Interviewer: What chemical problem does this site pose for a nanobody?

Designer: The target, a YlbF family regulator from Enterococcus, presents helices with exposed leucines, isoleucines and valines bordered by glutamates and a glutamine. A binder has to cover the greasy surface while accommodating those polar groups. The structures and binding outcomes here are predictions, with no measured affinities behind them.

Interviewer: The target sequence is: MIYDEAFFEIEDQIDSLVTVIKASETCRNYQIAKQTMHQDPVAQELMRTFSEKKLDFERIEAYGAYAPDFKEKKRAMRTAKRQLDLNEQVSEYRWSETQLQRLLDELTVAISTCFSPTVKVDAGSPFFQSKSSCGGNCHARG

The starting nanobody, numbered sequentially along its chain, is: QVQLVETGGGLVQPGGSLRLSCTASGFTGKIYIATWYRQAPGKQRELVAVIFTLTGVANYTDSVRGRFTISRDNTKNMVYLQMNSLKPEDTAVYYCNVNLGPSWGQGTQVTVSS

Structure prediction before any mutation:
């Protein structure tokens, strides 16, 4: 396959930007928050608990209404998820991840515009616009 | 067809300041990423600064961090590079780019010399 000069110009710019993003404060904040969460014993226990309850629910999920403990295991999973999400270190990790994803989405849109300037592209991650607007977290914190 | 015009270069003494401007014309979409590059004689073009316009986040190569500031006027499709504490090694032709486009302007010469 033969690429034209315009293709190589775009590729070179992407390579330069990836280098700068890796060195960015946004990326650094994400790495710090990730490490802090992984080193926090409370956050780690909450993650283990959620994983356990999620697995318990997934084991019986295929049976749906025929599983007599379906609602119980679903509620246990959701309760564990809520406790995990309320943890400060987990919350900081999720926030920093969202900020990094927003930068990557902008890059993705710019790349798409280079190849198809008339085609509209949704910015990658769902944003969880409800989560980015933090309906639960932002609302709960006021 | 995006056309890029860089202005604001010139001759300045070490420690001086310059403000570069970039006008993008023929552009019908939004600017998501704006960048400044520079190319010194005999060297490859290198990224100097980038701004992500939705978040407002700016980043710089190490050699200019703390001395250069990239900014954008959201109302005029203009991109700026404020260069302070200029050094002889900043001597180069400076180019802007928007949205990673393959087109380049003629650039603007910055010369830092005694």
């Amino acid at each position: 396959m033969i690429y034209d000069e315009a293709f190589f110009e775009i590729e070179d710019q992407i390579d330069s930007l990836v280098t700068v993003i890796k060195a960015s404060e946004t990326c650094r904040n994400y790495q710090i928050a990730k490490q802090t969460m992984h080193q926090d014993p409370v956050a780690q226990e909450l993650m283990r608990t959620f994983s356990e309850k999620k697995l318990d629910f997934e084991r019986i999920e295929a049976y749906g209404a025929y599983a007599p403990d379906f609602k119980e295991k679903k509620r246990a999973m959701r309760t564990a998820k809520r406790q995990l999400d309320l943890n400060e270190q987990v919350s900081e990790y999720r926030w920093s991840e969202t900020q990094l994803q927003r930068l990557l989405d902008e890059l993705t849109v710019a790349i798409s515009t280079c190849f198809s300037p008339t085609v509209k592209v949704d910015a990658g991650s769902p944003f969880f616009q409800s989560k980015s607007s933090c309906g639960g977290n932002c609302h709960a914190r006021g | 067809q995006v056309q890029l015009v860089e202005t604001g270069g010139g001759l300045v003494q070490p420690g001086g300041s310059l403000r570069l401007s970039c006008t993008a014309s023929g552009f019908t979409g939004k600017i998501y990423i704006a960048t400044w590059y520079r190319q010194a004689p005999g060297k490859q073009r290198e990224l100097v600064a980038v701004i992500f316009t939705l978040t407002g986040v700016a980043n710089y190569t190490d050699s200019v961090r703390g001395r250069f500031t990239i900014s954008r006027d959201n109302t005029k499709n203009m991109v700026y590079l404020q260069m302070n504490s200029l050094k002889p090694e900043d001597t180069a032709v400076y180019y802007c780019n928007v949205n990673l486009g393959p087109s380049w302007g003629q650039g603007t010469q910055v010369t830092v010399s005694s």

How do they meet?

Designer: The binder's CDR2 loop covers target Ile21 and Leu103 and hydrogen-bonds to Glu106. Its CDR3 backbone bonds to target Gln13, while CDR1 reaches Ala110. From the framework, Leu47 lies against target Leu17 and Val20, and Arg45 and Trp104 engage target Glu9.

Interviewer: What does F52Y do in CDR2?

Designer: Predicted binding is essentially unchanged. Tyrosine keeps phenylalanine's contacts with target Ile21, Leu103 and Glu106, and its hydroxyl adds no evident bond. The starting nanobody remains the best design so far.

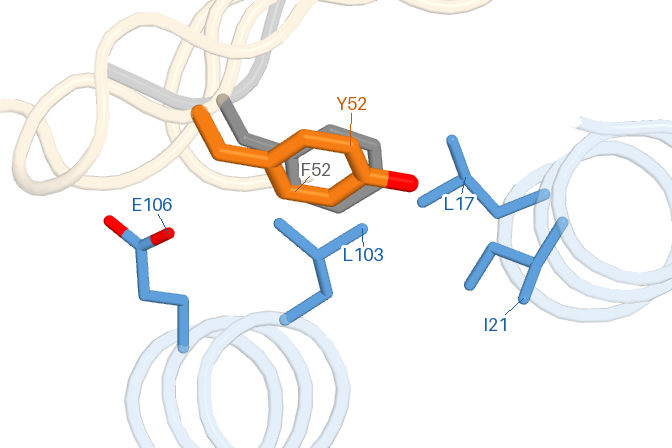
F52Y beside target Ile21, Leu103 and Glu106, with the old side chain gray, the new one orange and target residues blue. These views use one predicted model apiece and draw its polar contacts as dashes; the text goes by what most predictions agree on, which may be fewer bonds.

Interviewer: And Y32L+T35Q+L100N?

Designer: It comes out far behind in the prediction, with no reliable placement on the target. Binder Tyr32 originally touches target Val109, Thr35 grazes Gln13 and Leu17, and Leu100 covers Leu17 and Ala110. Amides may suit that oily surface poorly, but the swaps can't be separated.

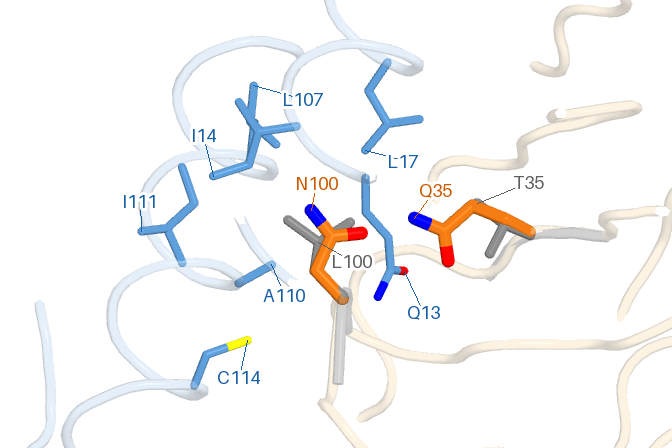
L100N+T35Q overlaid on the earlier pose, near target Gln13, Leu17 and Ala110.

Interviewer: What about F52R+P102G?

Designer: Predicted affinity decreases sharply, leaving the pose uncertain. Arginine brings charge toward target Ile21 and Leu103, while glycine may loosen CDR3 where proline touches target Ala6. Either could contribute.

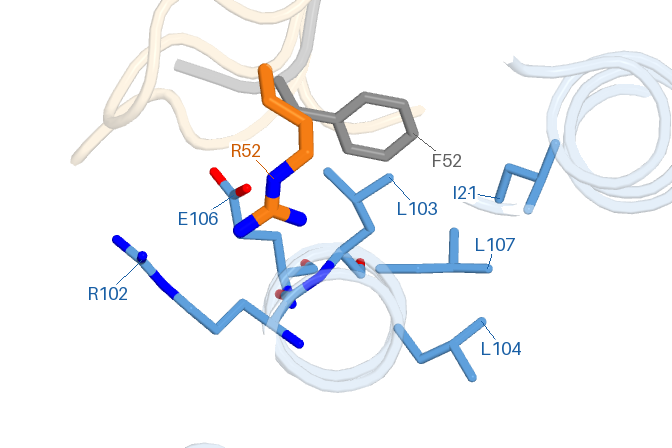
F52R superimposed on the earlier pose, with target Ile21, Leu103 and Glu106.

Interviewer: How does I33F+F52N+T55D fare?

Designer: It is predicted to be very harmful, and no convincing complex forms. Phenylalanine might crowd target Leu17, Leu107 and Ala110, where binder Ile33 fits. Asparagine removes the ring at 52, and aspartate replaces a threonine bonded to target Glu106.

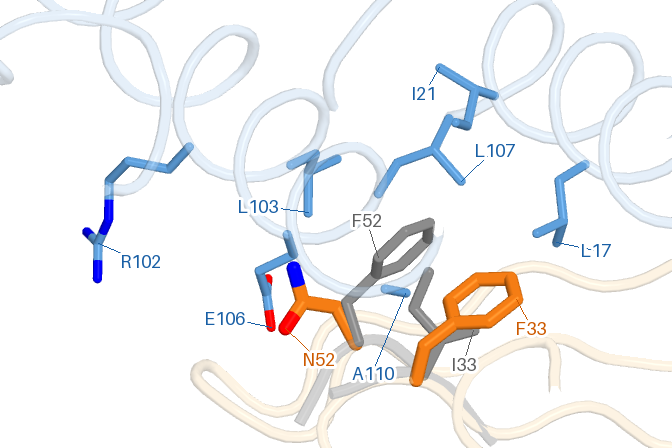
I33F+F52N placed on the earlier pose, among target Leu17, Ile21, Leu103 and Ala110.

Interviewer: And I33R+L54E+N59F?

Designer: Predicted binding is greatly reduced, without a dependable pose. Arginine replaces a hydrophobic contact, glutamate arrives beside the target's acidic Glu106, and phenylalanine adds bulk by target Val20. The blame could lie with any of them.

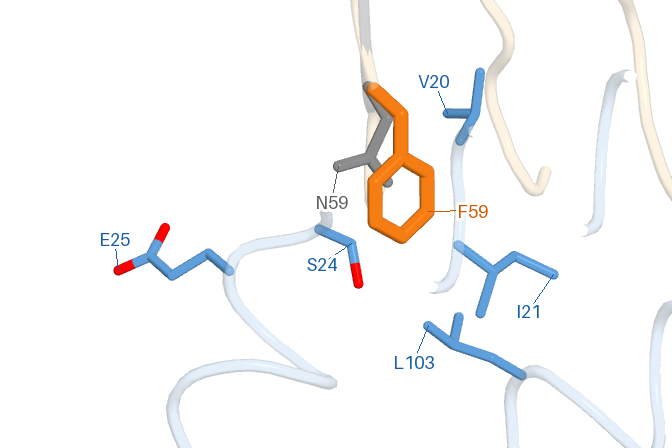
N59F overlaid on the earlier pose, near target Val20, Ile21 and Ser24.

Interviewer: What happens with F52Y+L54P+N99V?

Designer: This mutant falls far behind in the prediction and has no trustworthy pose. Tyrosine alone is tolerated, so suspicion shifts to the others. Binder Leu54 bonds to target Glu106 through its backbone, and proline has no amide hydrogen to donate. Binder Asn99 only brushes the target, though valine could still disturb CDR3.

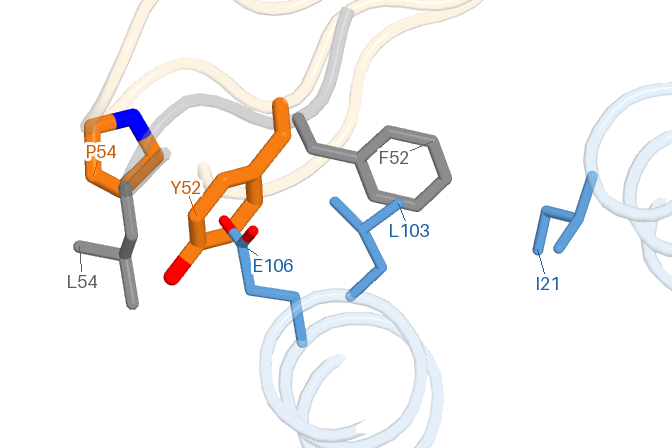
F52Y+L54P set on the earlier pose, facing target Ile21, Leu103 and Glu106.

Interviewer: And L54K+L100S?

Designer: The pair is predicted to be strongly deleterious, with docking unresolved. Lysine might seem a partner for target Glu106, but any attraction fails to rescue this mutant. Serine gives up most of the side chain that covers target Leu17 and Ala110.

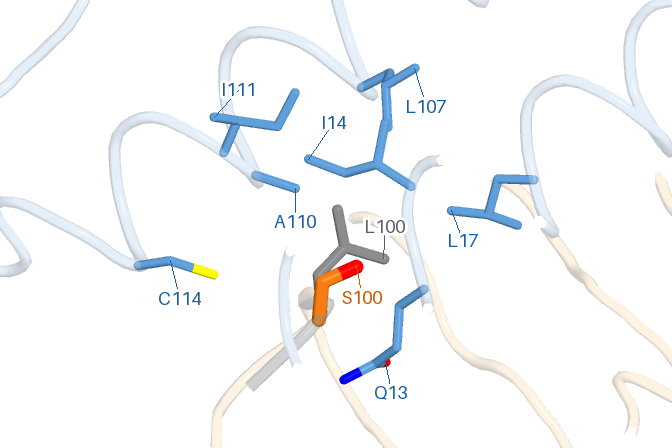
L100S superimposed on the earlier pose, near target Gln13, Leu17 and Ala110.

Interviewer: What of I33L+L54I+P102S?

Designer: Together they are predicted to be neutral. Binder Leu33 keeps target Leu17 and Ala110 but loses Leu107, which binder Phe52 picks up. Binder Ile54 preserves the backbone bond to Glu106, and Ser102 still touches Ala6. The starting design stays.

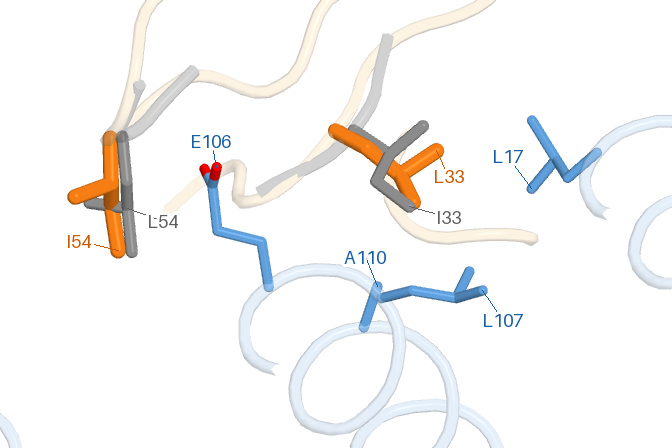
I33L+L54I beside target Leu17, Glu106, Leu107 and Ala110.

Interviewer: And L54P+L100R?

Designer: Predicted affinity drops steeply, and the binder's position is unclear. Proline again removes a backbone donor at target Glu106, while arginine puts charge where leucine meets target Leu17. Both are plausible causes.

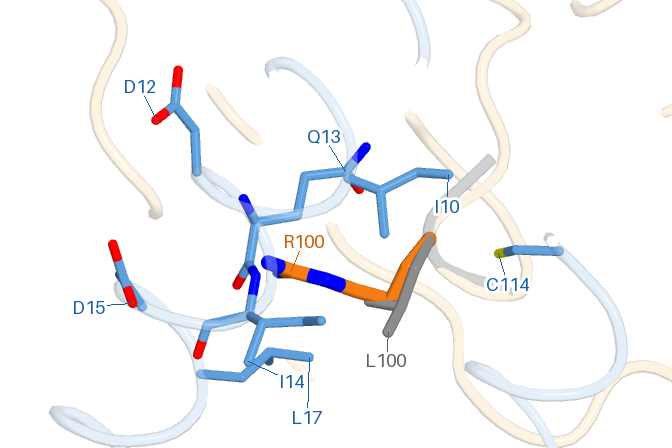
L100R laid onto the earlier pose, near target Gln13, Ile14 and Leu17.

Interviewer: How about F52M+L54T+L100T?

Designer: It comes out about level in the prediction and isn't kept. Methionine reproduces the ring's contacts, and binder Thr54 adds a hydrogen bond to target Glu106. Binder Thr100 retains Gln13 but releases Leu17 and Ala110, while binder Tyr32 gains Ala110 and Thr113. Gains may offset losses, so leucine at 100 isn't indispensable.

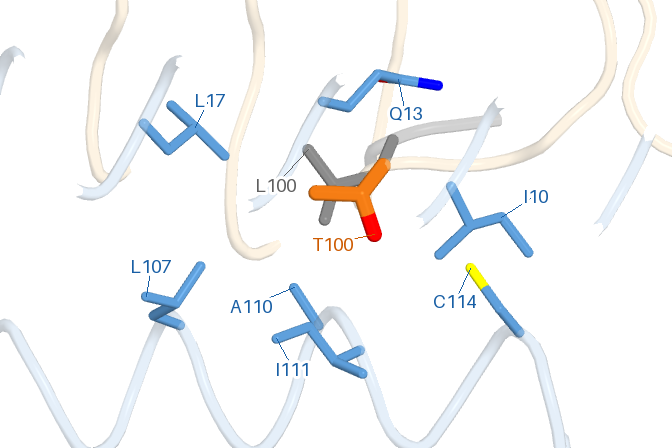
L100T with target Gln13, Leu17 and Ala110.

Interviewer: And F52N alone?

Designer: Predicted binding is severely reduced, with no credible pose. This swap could by itself account for the I33F+F52N+T55D result. A short, polar amide presumably can't cover target Ile21 and Leu103 as phenylalanine, tyrosine and methionine do.

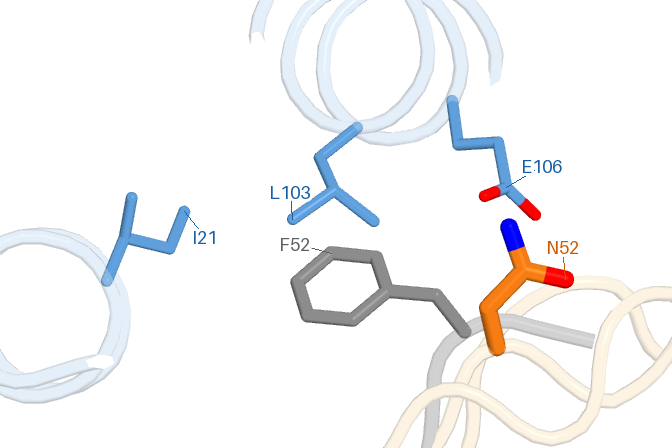
F52N overlaid on the earlier pose, by target Ile21, Leu103 and Glu106.

Interviewer: What does V50Y+F52Y+P102L give?

Designer: A large decrease in predicted affinity, and no settled complex. Binder Val50 sits against target Leu17, where tyrosine may be too big. Leucine replacing the proline by target Ala6 could also matter.

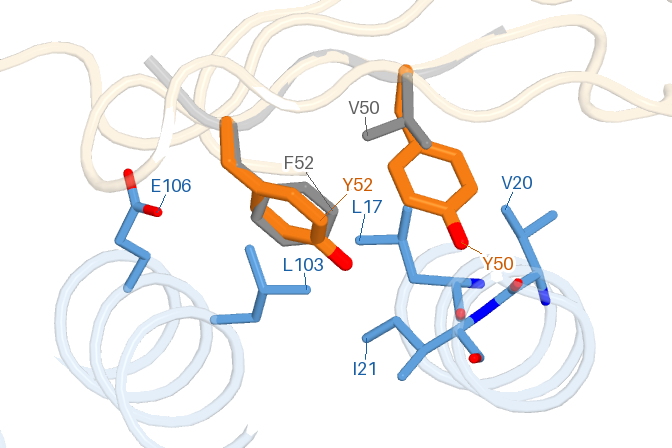
V50Y+F52Y placed on the earlier pose, near target Leu17, Val20 and Ile21.

Interviewer: And F52K?

Designer: It is predicted to be highly harmful, again without a reliable pose. Lysine resembles methionine in length and flexibility, so its charge is the likely trouble beside target Ile21 and Leu103, even with Glu106 nearby.

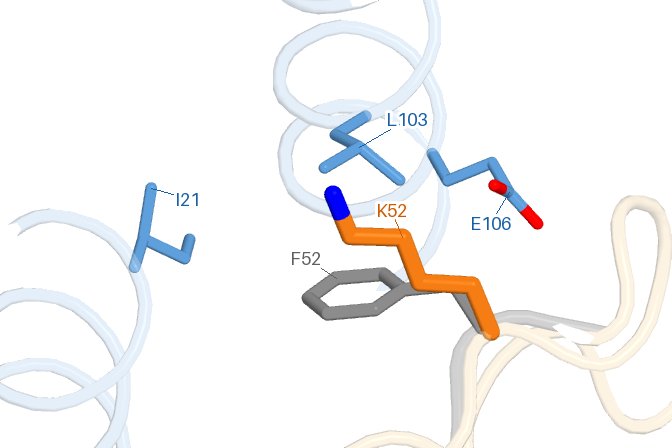
F52K superimposed on the earlier pose, beside target Ile21, Leu103 and Glu106.

Interviewer: What about I33V+G101T?

Designer: This mutant comes out ahead in the prediction and becomes the best design so far. Binder Val33 keeps target Ala110 but leaves Leu17 and Leu107, while binder Leu100 trades Ala110 for Ile14 and Leu107. Binder Thr101 retains the backbone bond to Gln13. Valine may make room for the leucine, or threonine may steady the loop; neither is tested alone.

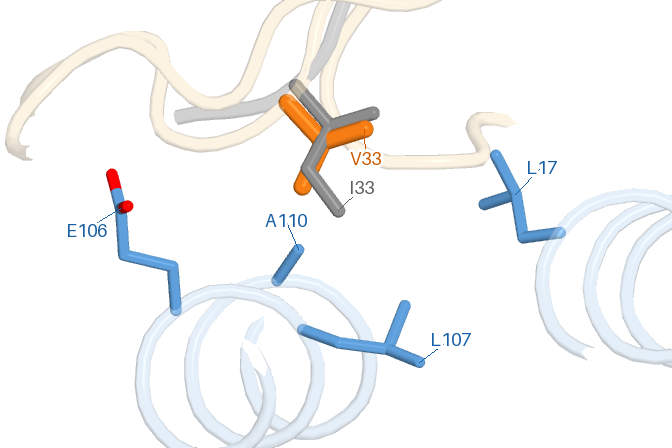
I33V near target Leu17, Leu107 and Ala110.

Interviewer: On that design, what does Y32W+V57F+N97S do?

Designer: Predicted binding is about unchanged, so these swaps aren't carried forward. Binder Trp32 gives up tyrosine's contacts with target Val109 and Thr113, merely grazing Glu106. Binder Phe57 keeps target Leu103 and adds Ser24. Binder Ser97 gains a hydrogen bond to Gln13, but Leu100 loses its own. It looks like an even exchange.

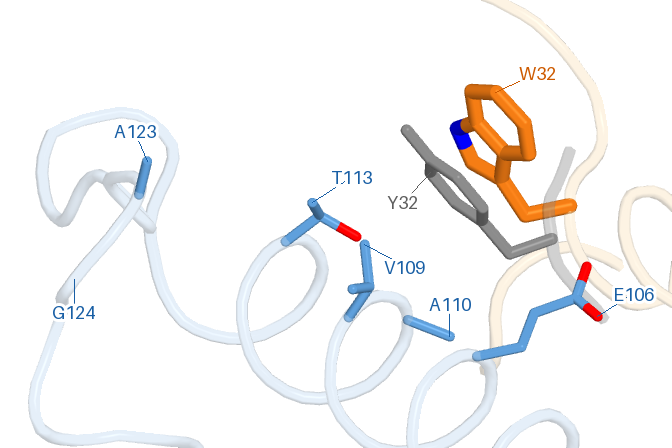
Y32W with target Glu106, Val109 and Thr113.

Interviewer: And K30P+T53V+T55E?

Designer: Predicted affinity increases, making this the best design so far. Binder position 30 has no steady target contact before or after, and Val53 keeps the backbone bond to target Glu106. Binder Glu55 stays against target Arg102 and gains Leu103, but loses threonine's side-chain bond and brings like charge near Glu106. Binder Tyr32 also gains contact with Glu106. Arg102 might offset the repulsion, or proline might stiffen CDR1, but the contacts don't clearly explain the gain.

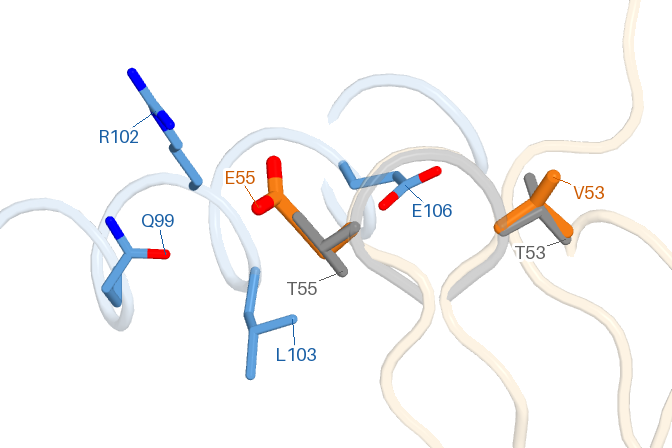
T53V+T55E beside target Arg102, Leu103 and Glu106.

Interviewer: What does N59L do on top of that?

Designer: It is predicted to be beneficial, and it is kept. Binder Asn59 touches only target Val20, whereas leucine also reaches Ile21 and Ser24. This swap stands alone, so the credit is its own, probably for covering more nonpolar surface.

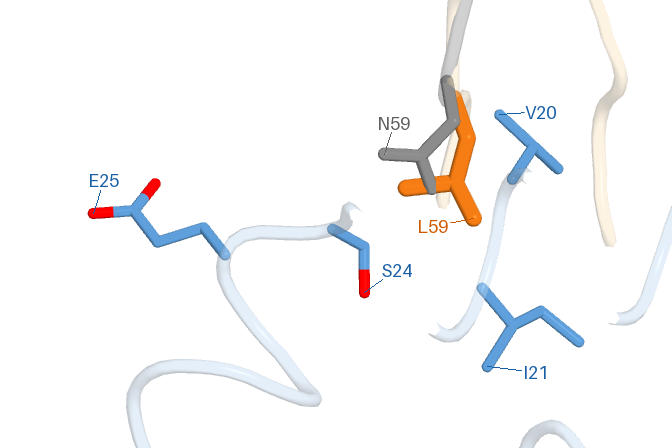
N59L against target Val20, Ile21 and Ser24.

Interviewer: Which design is best overall?

Designer: The one carrying K30P+I33V+T53V+T55E+N59L+G101T, which is far ahead of the start in the prediction and has a confidently modelled interface.

Its sequence is: QVQLVETGGGLVQPGGSLRLSCTASGFTGPIYVATWYRQAPGKQRELVAVIFVLEGVALYTDSVRGRFTISRDNTKNMVYLQMNSLKPEDTAVYYCNVNLTPSWGQGTQVTVSS

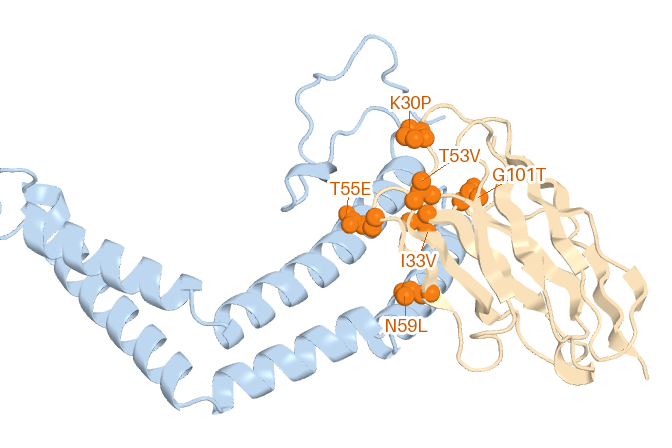
The final complex, with the target pale blue, the binder pale orange and the changed side chains as orange spheres.

Interviewer: So what does this target want from a binder?

Designer: The predictions favor hydrophobic cover anchored by backbone hydrogen bonds. Binder position 52 needs a sizeable, largely nonpolar side chain over target Ile21 and Leu103, such as phenylalanine, tyrosine or methionine. Leucine beats asparagine at 59, beside target Val20. Binder Leu47, Val50 and Leu100 cover target Leu17, with compact Val33 on Ala110. The binder's backbone holds target Glu106 through positions 53 to 55, and Gln13 through 100 and 101, while Trp104 bonds to Glu9.

The clearest things to avoid are asparagine and lysine at 52. Proline at 54, charge at 33, 54 or 100, very small or amide side chains at 100, and rings at 33 or 50 also look risky, though each appears only alongside other swaps.